Sequence edits to a nanobody against a Clostridiaceae radical SAM protein

The surface covered by this nanobody lies mostly in the C-terminal part of its target, a radical SAM protein from Clostridiaceae. It consists of loops, short strands and the edge of a helix, with acidic and basic side chains flanking a few hydrophobic ones. All structures and binding outcomes described here are computed, and none rests on a measured affinity.

Target sequence: MPCGINNLLIGGYNDSREEIERLCSWIAEIDKNIPLHLSRYYPTYKFNAPATAVESIIRAREIAKKYLNYVYIGNVSNIDNSTYCPRCNNILVERKGYATRVLVDSNKCPDCGETIKIII

Starting nanobody sequence: QVKLEESGGGSVQAGGSLRLSCAASGHIYRIINWGWFRQVPGKEREGVARIRSSNGRTWYADSVRDRFTISQDNAKNTVYLQMNSLKLEDTAIYYCTLKYYDSYTGYRVNSVWGQGTQVTVSS

The two are predicted to dock like this:
Amino acid sequence: MPCGINNLLIGGYNDSREEIERLCSWIAEIDKNIPLHLSRYYPTYKFNAPATAVESIIRAREIAKKYLNYVYIGNVSNIDNSTYCPRCNNILVERKGYATRVLVDSNKCPDCGETIKIII
Amino acid sequence: QVKLEESGGGSVQAGGSLRLSCAASGHIYRIINWGWFRQVPGKEREGVARIRSSNGRTWYADSVRDRFTISQDNAKNTVYLQMNSLKLEDTAIYYCTLKYYDSYTGYRVNSVWGQGTQVTVSS
């Protein structure tokens, strides 16, 4: 997975649209190509809020992608964490379970020519 | 060798609807995704919509979001583009594209493009 910022989403605490947009706006002012990882919270002995709903995390990713080019979801099984071209959505890296396949041989999208600014 | 056949293009009045289809023939081990692109003469080709075959996740260009819907029928190796509320600026040649594997052990994706189908929107 690309190196970047990790944000733990806890339902009712930091998963509102406004909070996600504020975080993503701040990151985007630095660099839209910084990878963002949105991770699912699970209850622990010290903090017993309910586990974050998967639908809420998926919604959070869609909000974040309006600001940032590369957004990933952590701590959810069977999630689409492939890397896509930010301009035309061509698949650049297929991720399925633990398997990773790089589908391009340069730093440019073969379908639209967009420069891919992350380390794949 | 995989080939794509587009259909459903034509002329329609602004505000109308069209449905494009694109069927793949030939040997496919696994489809990765489908896409629709369009090109207006004198302009660069632009991405319109994509669908990830394995999970149905979609993507749309901002210019068509909420008006166009991409869908797939994996049993028929076919992708569709439902185009509603058509505008004059939607006039273009529409191309389908497919990314797929032809074997389990392949390490490169294969790409194929259709011949294109004309969509003309008039006032």
């Amino acid at each position: 997975m690309p190196c970047g910022i990790n944000n733990l989403l806890i339902g009712g605490y930091n998963d509102s649209r406004e909070e996600i947009e504020r975080l993503c706006s701040w990151i985007a002012e630095i660099d839209k190509n910084i990878p963002l990882h949105l991770s699912r919270y699970y209850p622990t002995y010290k903090f017993n809020a309910p586990a974050t709903a998967v639908e809420s995390i998926i919604r959070a990713r869609e909000i974040a992608k309006k600001y940032l080019n590369y957004v990933y979801i952590g701590n959810v099984s069977n999630i689409d964490n492939s890397t896509y071209c930010p301009r035309c959505n061509n698949i650049l890296v297929e991720r399925k379970g633990y398997a990773t396949r790089v589908l391009v041989d340069s730093n440019k999208c073969p379908d639209c020519g967009e420069t891919i600014k992350i380390i794949i | 060798q995989v080939k794509l056949e587009e259909s459903g293009g034509g002329s329609v009045q602004a505000g109308g609807s069209l449905r494009l289809s694109c069927a793949a023939s030939g040997h496919i081990y696994r489809i990765i995704n489908w896409g629709w692109f369009r090109q207006v003469p004198g302009k660069e080709r632009e991405g319109v919509a994509r669908i990830r075959s394995s999970n149905g996740r979609t993507w749309y260009a901002d210019s068509v979001r909420d008006r166009f819907t991409i869908s797939q029928d994996n049993a028929k190796n076919t992708v569709y583009l439902q185009m509603n509320s058509l505008k004059l600026e939607d006039t273009a040649i529409y191309y389908c594209t497919l990314k797929y594997y032809d074997s389990y052990t392949g390490y490169r994706v294969n790409s194929v493009w259709g011949q294109g189908t004309q969509v003309t929107v008039s006032s």

Residues are numbered sequentially along each chain, without an antibody numbering scheme. Edits always refer to the binder, and target residues are identified as such.

Initially, binder R30, R50, R52, R57 and K99 form salt bridges with target carboxylates, while I32, W59 and V109 supply nonpolar packing. Each step modifies the best design so far and is compared with it.

With Y107H in CDR3, the complex is predicted to be more tightly bound. Neither side chain makes a steady target contact. Framework R45 gains a hydrogen bond to the backbone of target D111, but that bond also appears in later variants without a benefit, so the contacts do not clearly explain the gain. H107 is carried forward.

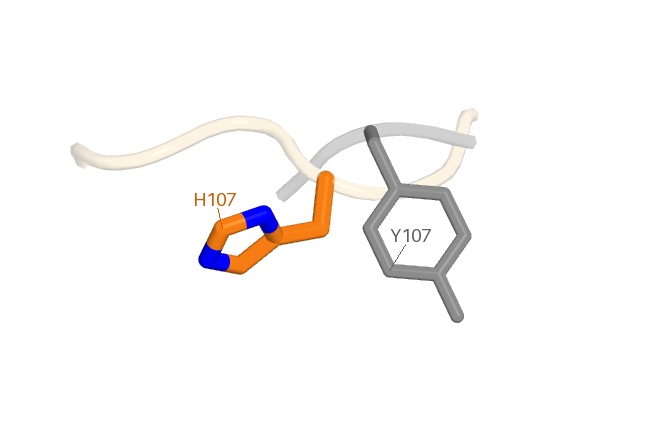
Y107H, with no target residue near enough to draw; in the close-ups, old side chains are gray, new ones orange and target residues blue. Throughout, dashed lines are the polar contacts of just the one model drawn; the text counts only contacts that most of the models share.

Following T105S, also in CDR3, the complex shows severely impaired predicted binding. T105 only grazes target R101, and the serine variant cannot be placed reliably on the target. The threonine methyl may help shape the loop, although the contacts do not establish this. T105 stays.

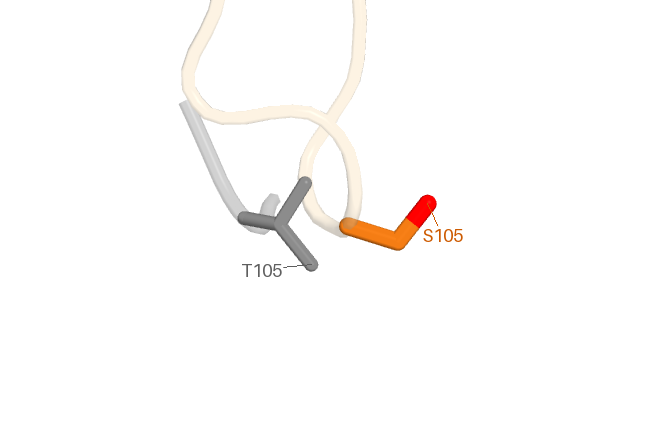
T105S, with the variant laid onto the earlier pose and no target residue near enough to draw.

Should S54D in CDR2 and K99R in CDR3 be adopted, the target is expected to be held more tightly. Position 54, previously without a steady contact, forms a salt bridge with target K96 despite lying near target E94. R99 trades the lysine's salt bridge with target D111 for hydrogen bonds to target N90 and the backbone of target I91 and L103. Binder R52 also gains bonds to target D80 and S82. Both edits are kept, and their contributions cannot be separated.

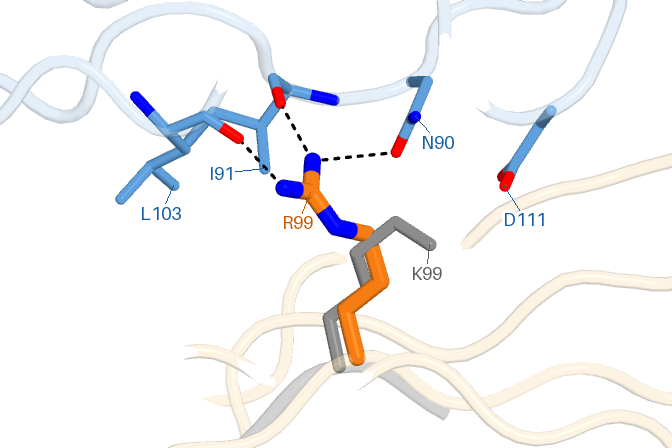
K99R with target N90, I91, L103 and D111.

Engineered into the best design so far, R99N greatly loosens modelled binding. Asparagine retains a hydrogen bond to target N90 but loses the packing against it and both backbone bonds. This site probably calls for the reach and positive charge that lysine and arginine share. R99 stays.

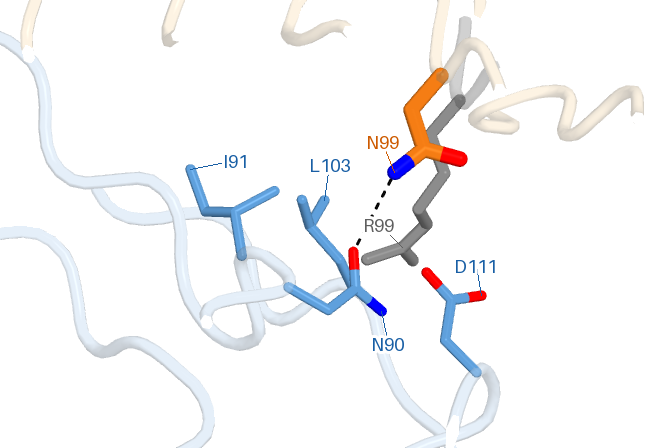
R99N with target N90, I91, L103 and D111.

R52N, D54Q and R57Y in CDR2 together produce looser predicted binding. N52 keeps only the hydrogen bond to target Y84, Q54 packs against target K96 without a salt bridge, and Y57 scarcely reaches target D80. Both arginine bridges to target D80 disappear, as does one to target E62. These losses plausibly outweigh relief of the repulsion between R57 and target R61 and K65. The edits are dropped.

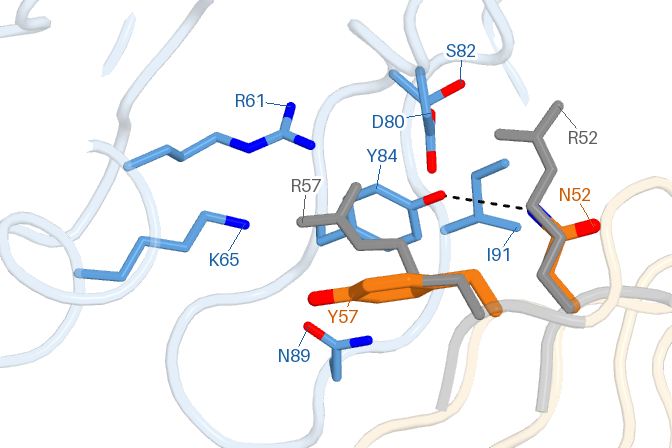
R52N and R57Y with target R61, K65, D80, S82, Y84, N89 and I91.

With N55D in CDR2 and R99D and S111D in CDR3, the modelled complex seems far more loosely bound, and no dependable pose emerges. Beforehand, N55 hydrogen-bonds to target D80, while R99 and S111 lie near target D111. All three new carboxylates would thus face an acidic region, making repulsion a likely cause. None is retained.

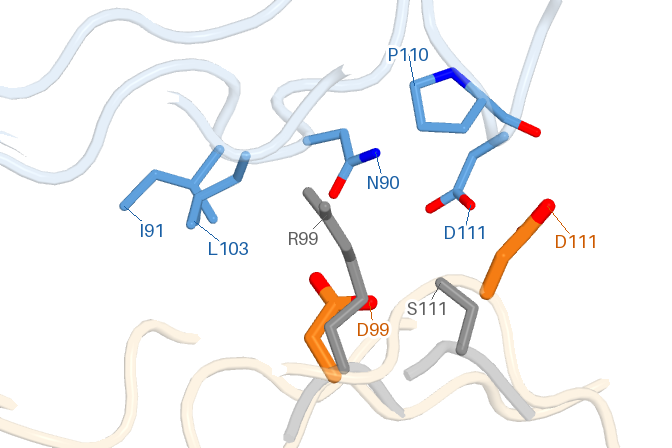
R99D and S111D, laid onto the earlier pose, with target N90, I91, L103, P110 and D111.

Following I32L in CDR1, the complex shows essentially unchanged predicted binding. Leucine still packs against target I91 but no longer against target L103, suggesting that either aliphatic shape serves here. The edit is not adopted at this step.

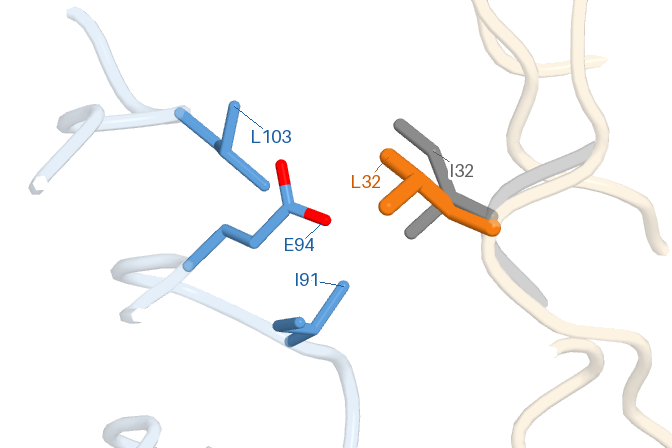
I32L with target I91, E94 and L103.

Should R30K and I32V in CDR1 and R50E in CDR2 be adopted, the target is expected to be held far more weakly. No reliable pose is obtained. The original residues bridge to target E94, pack against target I91 and L103, and bridge to target D111, respectively. Charge reversal at position 50 is a plausible cause but is not tested alone. The set is discarded.

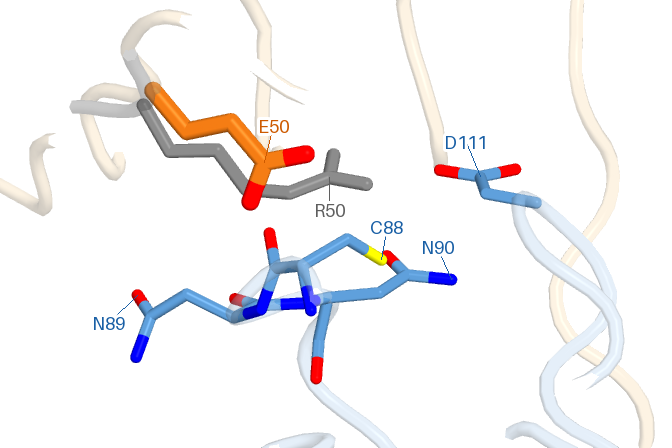
R50E, laid onto the earlier pose, with target C88, N89, N90 and D111.

Introduced into the best design so far, N33T in CDR1 roughly preserves predicted binding. Asparagine only brushes target N89, N90 and I91, whereas threonine packs against target I91. Neighboring I32 loses its contact with target L103, which may offset this. The design is left unchanged.

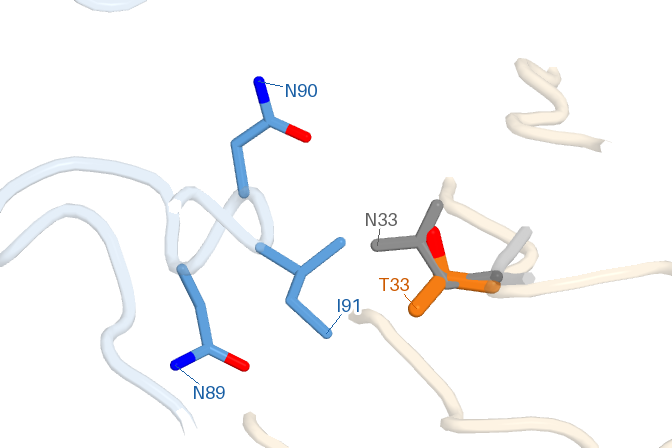
N33T with target N89, N90 and I91.

D54W and S111H in the binder produce much looser computed binding. W54 packs against target D80 and gives up the salt bridge with target K96, while H111 gains packing and a hydrogen bond to target D111. Binder R52 loses its bonds to target D80 and S82, suggesting that the bulky indole disturbs this polar network, though neither edit is isolated. Both are dropped.

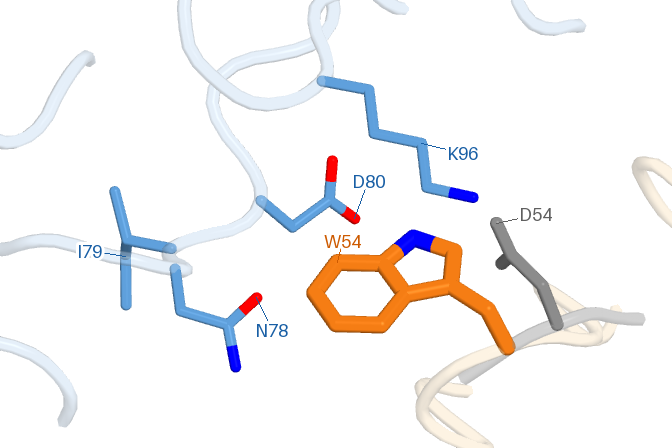
D54W with target N78, I79, D80 and K96.

With N33T and the CDR3 edit Y104W, the complex seems about as tightly bound in the prediction. T33 again packs against target I91 while I32 loses target L103. Neither aromatic residue at position 104 makes a steady target contact, consistent with the exchange being tolerated. The pair is not adopted.

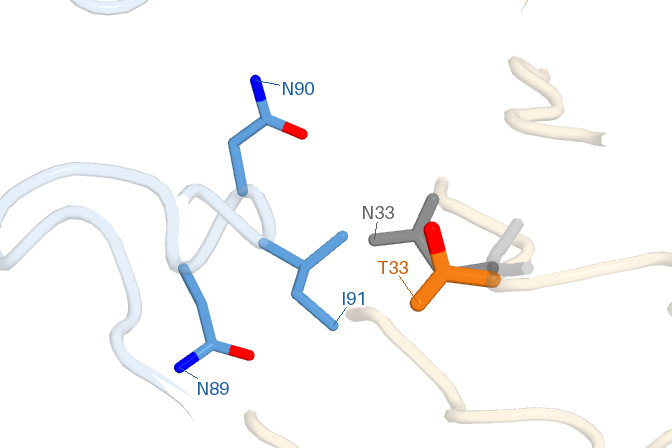
N33T with target N89, N90 and I91.

Following I32L, N33T and R99K together, the complex shows improved predicted binding. L32 packs against target I91 and E94 instead of I91 and L103, and T33 only grazes target I91. K99 gives up the arginine's hydrogen bonds and restores the salt bridge with target D111. Since the CDR1 edits are each neutral alone, the gain may come from the lysine or from the combination. All three are carried forward.

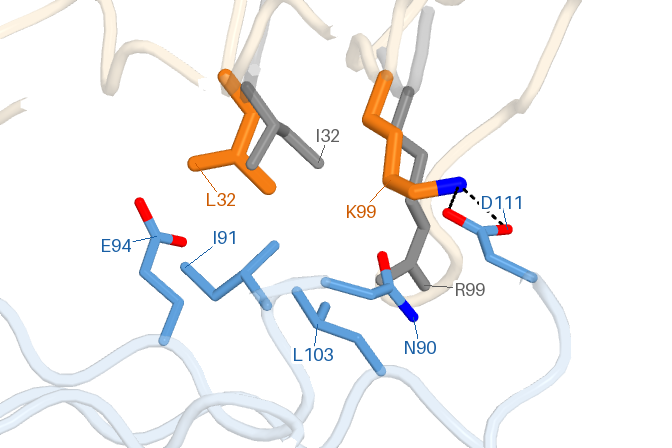
R99K and I32L with target N90, I91, E94, L103 and D111.

Should Y104F and S111D be adopted, the target is expected to be held much more weakly. The backbone of Y104 now hydrogen-bonds to target R101, and F104 loses that bond. Binder D111 also places a negative charge beside target D111, which serine hardly touches. Either change could be responsible, and neither is kept.

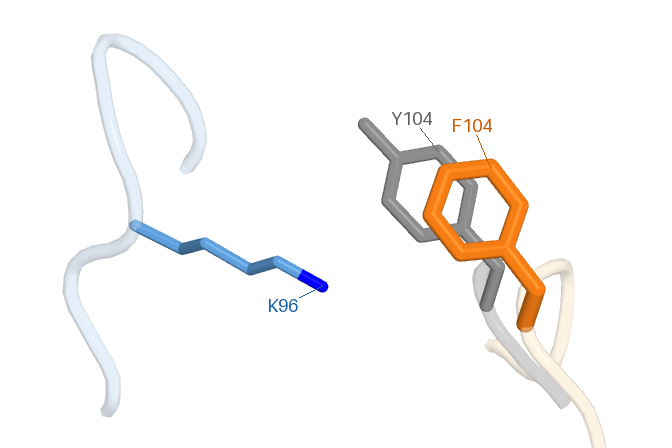
Y104F with target K96, the old binder laid onto the new pose.

Engineered into the best design so far, L32R, R50E and the CDR3 edit V109G sharply loosen predicted binding. The binder shifts to a different pose. R32 leaves target I91 and E94 for target C88, N89 and D111, which R50 previously engages, while E50 pairs with target R87. G109 loses the valine's packing against target L103. The new salt bridges apparently cannot replace the original arrangement, and the edits are dropped.

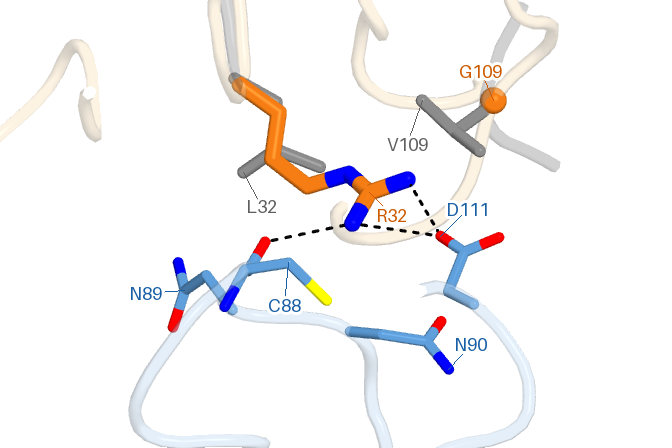
L32R and V109G with target C88, N89, N90 and D111, the old binder laid onto the new pose.

N110P in CDR3 produces far looser modelled binding. Neither residue steadily touches the target, so the contacts offer no explanation. Proline restricts the backbone and removes an amide hydrogen, which may distort the loop beside V109. N110 stays.

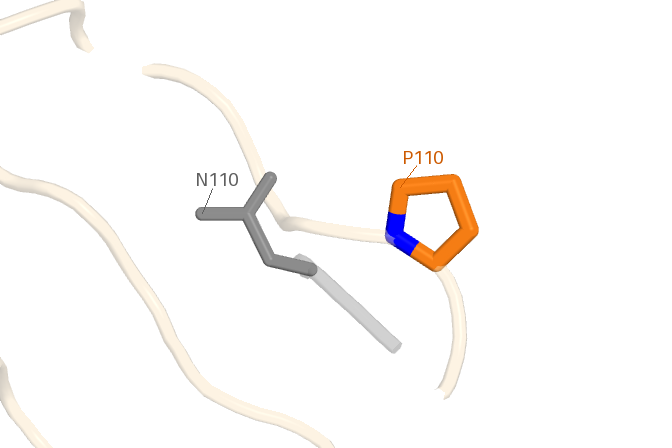
N110P, with the old binder laid onto the new pose and no target residue near enough to draw.

With W59Y in CDR2 and K99H, the computed complex seems more loosely bound. Y59 gains a hydrogen bond to the backbone of target R87 but loses the tryptophan's packing against target C88. H99 hydrogen-bonds to target N90 and D111 without the lysine's salt bridge. A smaller ring and a mostly neutral imidazole may both contribute, and neither is kept.

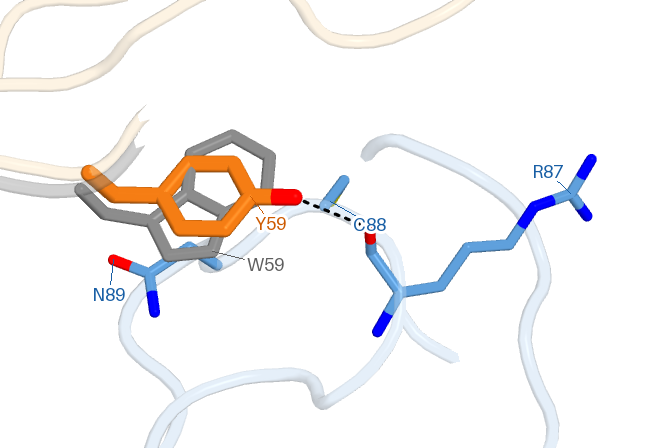
W59Y with target R87, C88 and N89.

Following L32Y and the CDR3 edits Y101R and Y104R, the complex shows impaired predicted binding. Y32 reaches target R101 and L103 but leaves target I91. Binder R101 loses the tyrosine's hydrogen bond to target E94 and brings a like charge near target R101, while R104 loses the backbone bond to that residue. Added positive charge probably suits this basic patch poorly. The edits are discarded.

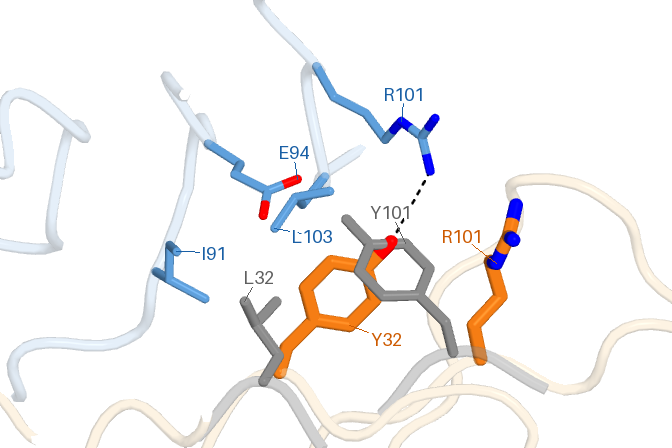
L32Y and Y101R with target I91, E94, R101 and L103.

The best design overall carries I32L, N33T, S54D and Y107H, with position 99 back at lysine. It has a confidently modelled interface and is predicted to bind far better than the start.

Final nanobody sequence: QVKLEESGGGSVQAGGSLRLSCAASGHIYRILTWGWFRQVPGKEREGVARIRSDNGRTWYADSVRDRFTISQDNAKNTVYLQMNSLKLEDTAIYYCTLKYYDSYTGHRVNSVWGQGTQVTVSS

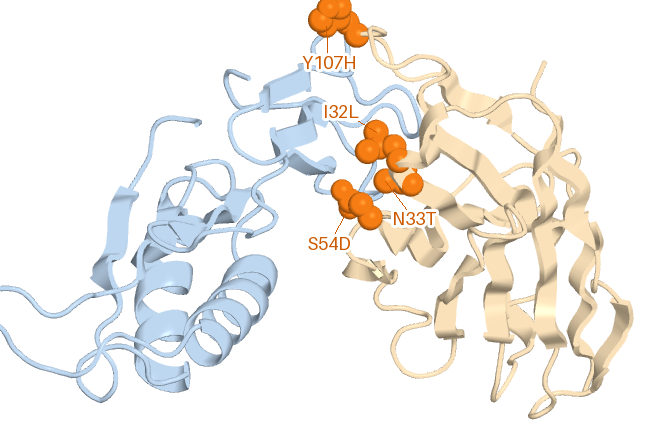
The final complex, with the target pale blue, the binder pale orange and side chains that differ from the start as orange spheres.

The predictions favor a binder that matches this surface's charges locally. Arginines at binder positions 30, 50, 52 and 57 serve target E94, D111 and D80, while aspartate at 54 meets target K96. Position 99 favors a long cation, with lysine in the best combination. Packing comes from leucine or isoleucine at 32 against target I91, W59 against target C88 and N89, Y101 against target R101, and V109 against target L103. Many of these preferences are inferred from combined edits.

The predictions also favor H107, T105 and N110, although these make little or no direct contact. They argue against acidic residues facing target D80 or D111, added arginines near target R101, a bulky ring at 54, a short side chain at 99 and proline at 110.